The binder covered a surface on the PA domain of the Arabidopsis thaliana subtilisin-like protease SBT4.12 made of short helices and their connecting loops, where hydrophobic side chains lay among lysines and exposed backbone.

Target sequence: KYPLVYGKSAASSACDAKTAALCAPACLNKSRVKGKILVCGGPSGYKIAKSVGAIAIIDKSPRPDVAFTHHLPASGLKAKDFKSL

Starting sequence of the 93-residue helical minibinder: SKKREKLLASPPFKNWVVALNKLIEIDPELKDVVEKKVKAGASFEQVAATIAQRTLSFIEKMKDPDKRRELERRYYDFNDKTADVIILIDELN

Structure prediction before any mutation:
């Protein structure tokens, strides 16, 4: 039996509890999630579980359908704008 | 910096930038928010967290149900791409 952890209870210092509750992966404290079953208030999945070290996710499925074309916006950011990261 | 160059050139990071730009299409002020965070020396996770928090707030205020649903789709796609980048960062470290 594996322990459960709610996203709301595992918020990183960078995020409010509401965003963490939906399991935005940058908003979860990996040390609190690692090895546990992660519970999310919104759509989630395998990639998010893997990114934070959860062994499984329980979420509110299903994900919304994605129905947009893959246009590249001309006025957006580019990878080079993140060199300082 | 060799690890940083690999990250910036990688498909996961390029896909993440595409997903971010799709959020900026609906929330143009997000561009300036991200640029300021990056210039201030924020980590990838701090930048991604800022985007996620702001976008969720924008979704909650969106009155047009069709635009709200589209923004939600882009938001969840962004979170998936963020997860891919986090996985890559962990592999590079």
């Amino acid at each position: 039996k594996y322990p459960l952890v709610y996203g709301k209870s595992a918020a990183s210092s960078a995020c409010d509890a509401k965003t963490a509750a939906l399991c935005a992966p940058a908003c979860l404290n990996k040390s609190r999630v690692k090895g546990k079953i992660l519970v999310c208030g919104g759509p989630s999945g395998y990639k998010i579980a893997k990114s934070v070290g959860a062994i499984a996710i329980i979420d509110k499925s299903p994900r919304p359908d994605v129905a947009f074309t893959h246009h590249l916006p001309a006025s957006g950011l580019k990878a080079k704008d993140f060199k300082s990261l | 910096s060799k690890k940083r160059e690999k990250l910036l050139a990688s498909p996961p990071f390029k896909n993440w930038v595409v997903a971010l730009n799709k959020l900026i299409e609906i929330d143009p002020e997000l561009k300036d928010v991200v640029e300021k965070k990056v210039k201030a020396g924020a980590s990838f996770e701090q930048v991604a967290a800022t985007i996620a928090q702001r976008t969720l707030s924008f979704i909650e205020k969106m009155k047009d149900p069709d635009k709200r649903r589209e923004l939600e789709r882009r938001y969840y796609d962004f979170n998936d791409k963020t997860a891919d980048v986090i996985i890559l960062i962990d592999e590079l470290n």

All structures were predictions, and every binding outcome was computed from them rather than measured. Each candidate was made from, and compared with, the best design so far, called the reference.

The first candidate changed Q to N at position 53 and Y to F at position 75, and its predicted grip on the target was tighter. In helix 4, the shorter amide kept a hydrogen bond to the backbone of target D16 and exchanged the one to A14 for one to T19. In helix 5, F75, lacking tyrosine's hydroxyl, grazed target T19 and L22. Either mutation could have been responsible, and both entered the reference.

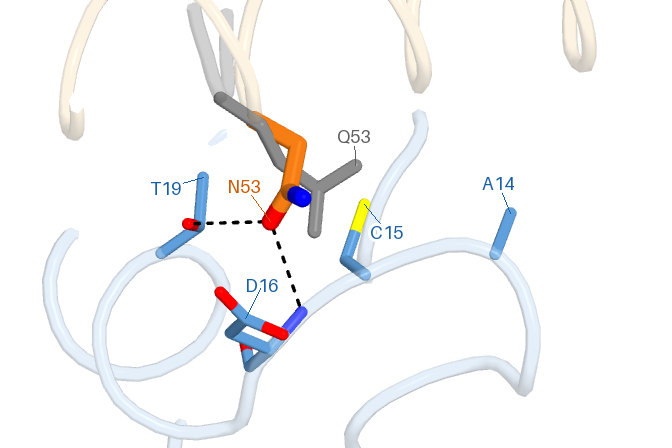
Q to N at position 53 beside target A14, C15, D16 and T19, with the old side chain gray, the new one orange and the target's residues blue. Each close-up shows one of several predicted models, with close polar atoms joined by dashes; the text goes by what most predictions agree on, which may be fewer bonds.

Returning N to Q at position 53, with L to F at position 88, probably made no real difference to predicted affinity. Glutamine recovered the bond to target A14 and lost that to T19, while neither residue at position 88 engaged the target consistently. The reference was kept.

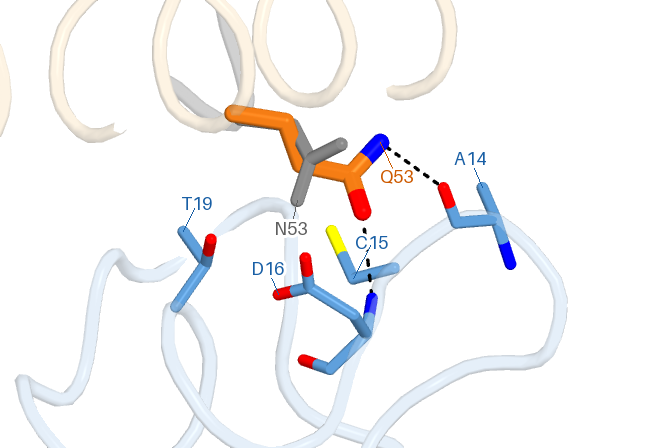
N to Q at position 53, with target A14, C15, D16 and T19.

Mutating N to I at position 21 and D to W at position 80 brought a large regression in modelled binding. N21, in helix 2, had donated a hydrogen bond to the backbone of target L77, and D80, in helix 5, had paired with target K47. Neither replacement could reproduce that chemistry, but the candidate could not be placed reliably on the target, so the cause remained uncertain. Both mutations were discarded.

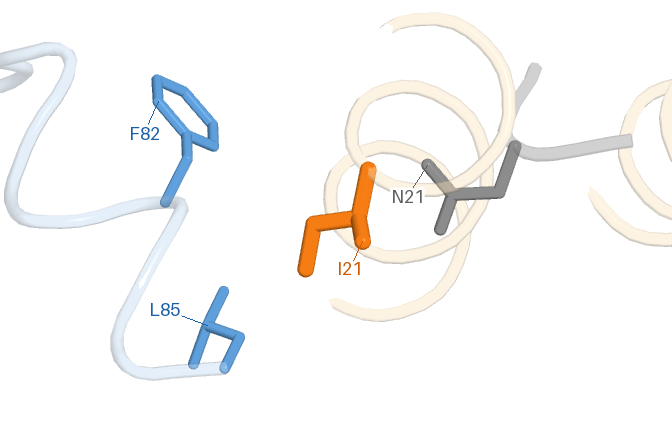
N to I at position 21, with the old binder laid onto the new pose near target F82 and L85.

With V to L at position 17 and D to E at position 80, the computed grip tightened. Leucine, in helix 2, retained target K78 and F82 and also reached A79, plausibly covering this patch more fully. Glutamate lay against target K47 without the former salt bridge. The two were carried forward together.

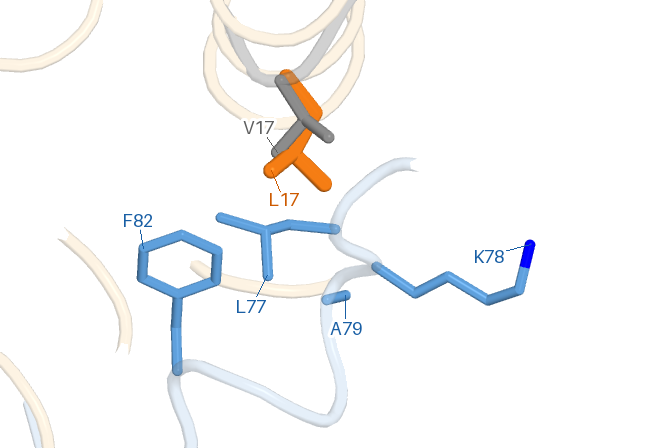
V to L at position 17, with target L77, K78, A79 and F82.

L to I at position 8, combined with A to I at position 52, read as a large loss of predicted affinity. In helix 1, I8 still met target F82 and K83, although binder R4 lost its hold on K83. In helix 4, where alanine had only skimmed the target, isoleucine pressed against A24 and P25. Its branched bulk may have shifted the binder, but its effect was not isolated, and neither mutation was retained.

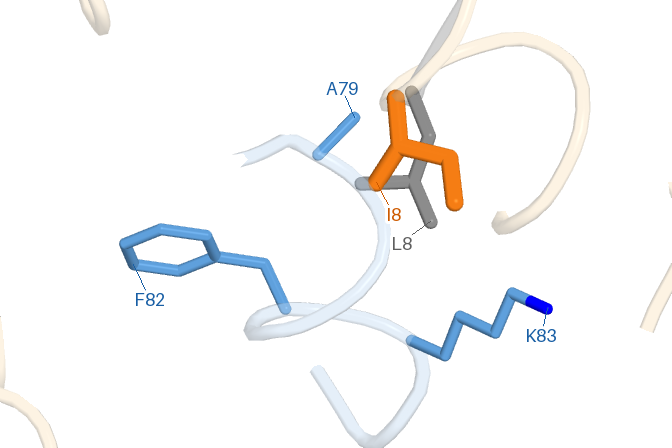
L to I at position 8, with target A79, F82 and K83.

Two mutations in helix 5, D to E at position 84 and D to N at position 90, left modelled binding about level with the reference. E84 preserved the salt bridge to target K47, whereas neutral N90 gave up the one to K30 and merely brushed S51. That bridge was apparently dispensable, or offset by contacts gained elsewhere. The reference stood.

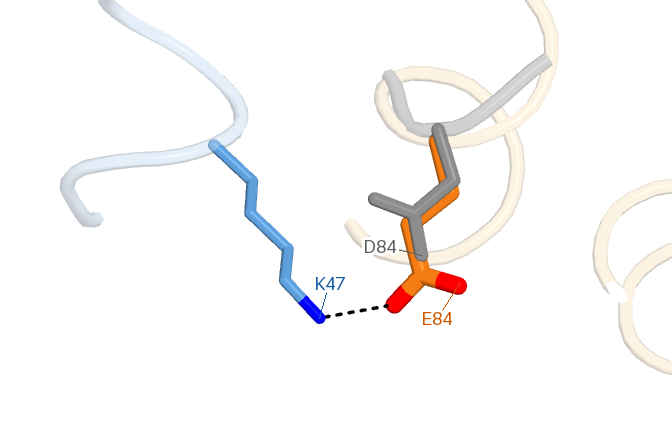
D to E at position 84, with target K47.

The candidate with E to L at position 45 and E to D at position 80 was predicted to grip neither more nor less tightly. Leucine, in helix 4, traded a salt bridge with target K30 for nonpolar contact with A26, while aspartate restored the bridge to K47. These exchanges may have balanced, and neither was adopted.

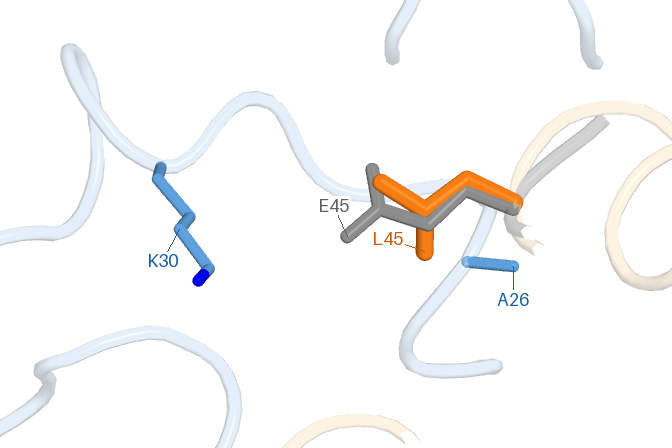
E to L at position 45, with target A26 and K30.

L to W at position 8 and E to V at position 70 likely made little difference to computed affinity. The indole donated a hydrogen bond to the backbone of target A79 and lay against A79, F82 and L85, while valine, in helix 5, met target F68. However, binder L17 lost target K78 and A79, suggesting competition for the same space. The reference was unchanged.

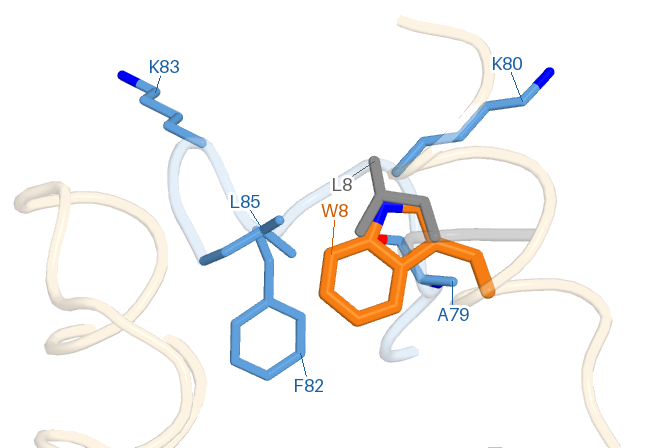
L to W at position 8, with target A79, K80, F82, K83 and L85.

Pairing E to L at position 45 with N to Q at position 53 produced a slight predicted regression. Leucine again reached target A26 at the expense of K30, and glutamine again bonded to A14 in place of T19. Binder R4 also parted from target K83. Each mutation had appeared in a neutral pair, so the small cost was hard to assign, and the candidate was set aside.

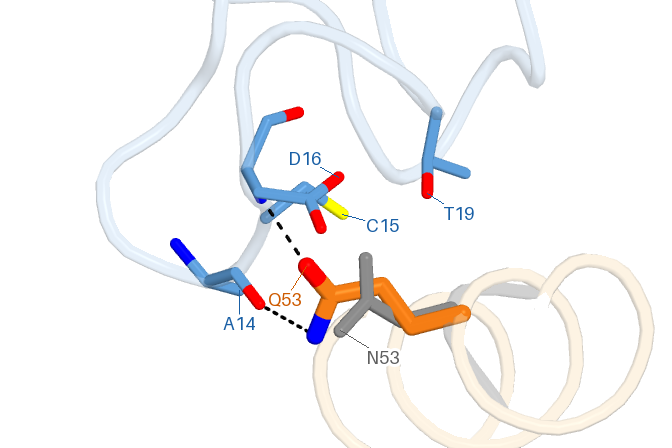
N to Q at position 53, beside target A14, C15, D16 and T19.

After V to L at position 38 and I to M at position 86, the modelled grip was slightly tighter. L38, in helix 3, kept target F82 and added L85, although its backbone hydrogen bond to S84 disappeared. Flexible M86, in helix 5, added target A26 to P25 and S51, and binder E80 formed a salt bridge with target K47. Longer nonpolar side chains may have fitted these patches better, and both joined the reference.

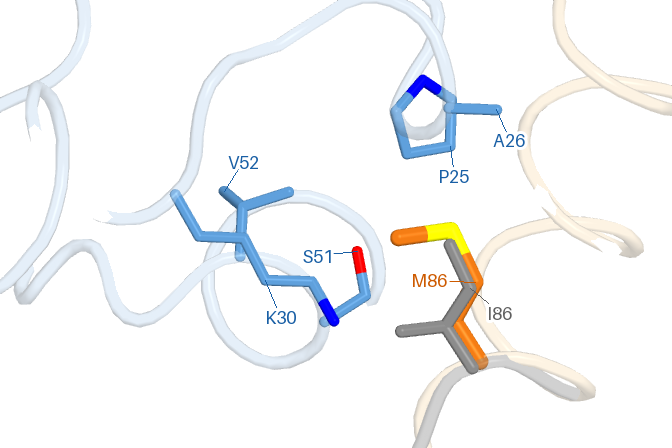
I to M at position 86, with target P25, A26, K30, S51 and V52.

F to W at position 13 and L to F at position 56 appeared to leave predicted affinity much as it was. W13, in helix 2, held target F82 and L85 but lost A79, while F56, in helix 4, met target K18, T19 and L22 just as leucine had. The larger side chains reached no new partners and were not kept.

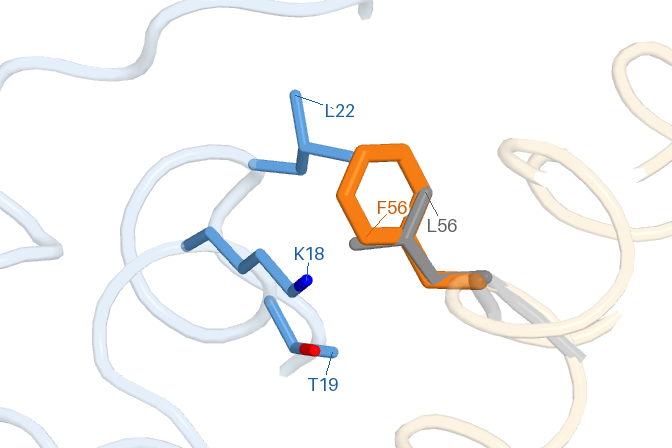
L to F at position 56, with target K18, T19 and L22.

N to Q at position 53, now with E to R at position 72, was a regression in computed binding. Glutamine kept the backbone bond to target D16 but lost T19 without gaining A14. Position 72, in helix 5, had no stable target partner before or after, although added positive charge might be unfavorable near this lysine-rich surface. Binder E80 also lost its bridge to target K47, and the reference remained.

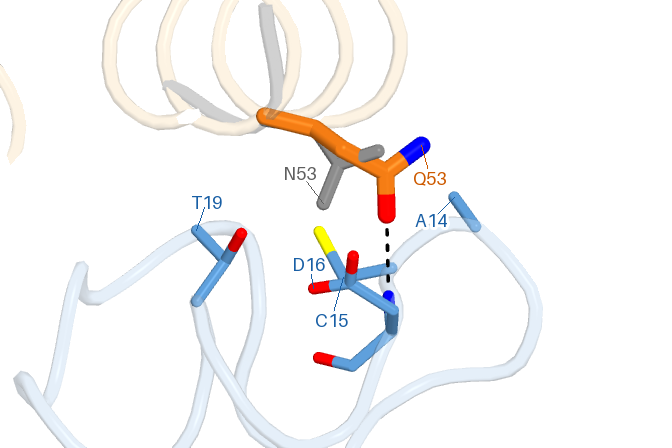
N to Q at position 53, near target A14, C15, D16 and T19.

With R to V at position 4 and A to Y at position 48, the predicted grip was far looser. Valine, in helix 1, still touched target K83 but could not supply arginine's hydrogen bond to its backbone. Tyrosine, in helix 4, spread across target A24 to C27, where alanine had only grazed A26. Binder F13 and L38 lost target L85, and binder E45 lost its bridge to K30, as though the ring had wedged the surfaces apart. The pair was dropped.

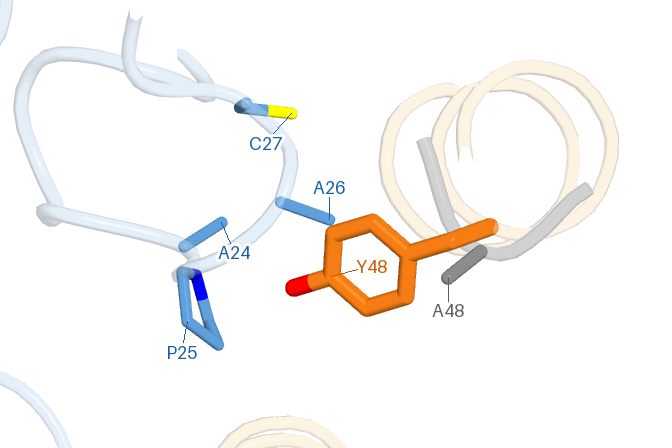
A to Y at position 48, with target A24, P25, A26 and C27.

S to F at position 43 and A to W at position 52 pointed to a large loss of modelled affinity. Loop residue S43 had lightly touched target L85, and A52 had sat close to target T19, A24 and C27. No dependable complex emerged, so crowding by the new rings could only be inferred. Neither was carried forward.

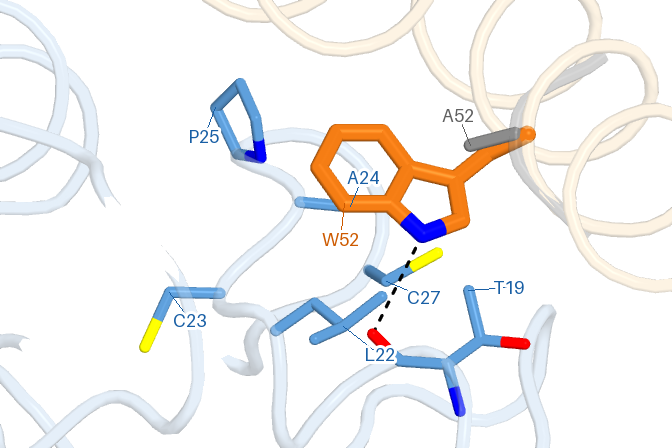
A to W at position 52, with target T19, L22, C23, A24, P25 and C27.

The best design overall was the tenth candidate, which had accumulated L17, L38, N53, F75, E80 and M86. Its interface was modelled with confidence, and its predicted binding was far better than that of the starting design.

Final sequence: SKKREKLLASPPFKNWLVALNKLIEIDPELKDVVEKKLKAGASFEQVAATIANRTLSFIEKMKDPDKRRELERRFYDFNEKTADVMILIDELN

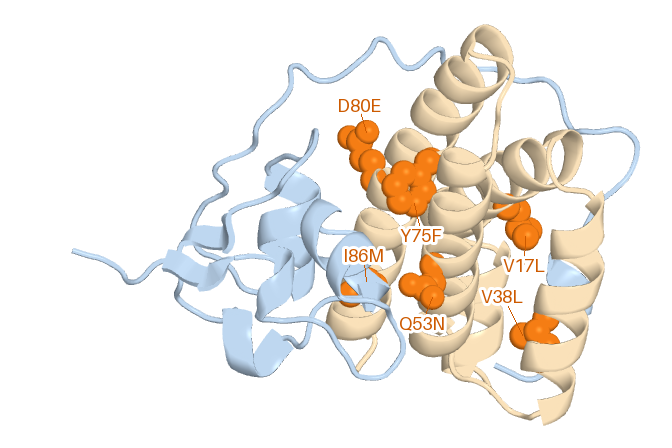
The whole final complex, with the target pale blue, the binder pale orange and side chains that differ from the start as orange spheres.

Taken together, the predictions favored hydrophobic cover of target F82 and its neighbors by binder positions 8, 13, 16, 17, 34 and 38, of target L22 by positions 56 and 75, and of target P25 by positions 83 and 86. Modest extensions, to leucine at 17 and 38 and methionine at 86, accompanied gains, whereas larger aromatics at 8, 13 and 56 brought no evident benefit. The favored design also placed hydrogen-bonding side chains against the target backbone, through binder R4, N21 and the short amide N53, and acidic residues at 60, 80 and 84 opposite target K18, K47 and R63. Because mutations came in pairs, individual effects remained inferences, but the clearest things to avoid were bulk in place of the alanines at binder positions 48 and 52, and the joint replacement of the polar residues at 21 and 80 with hydrophobic ones.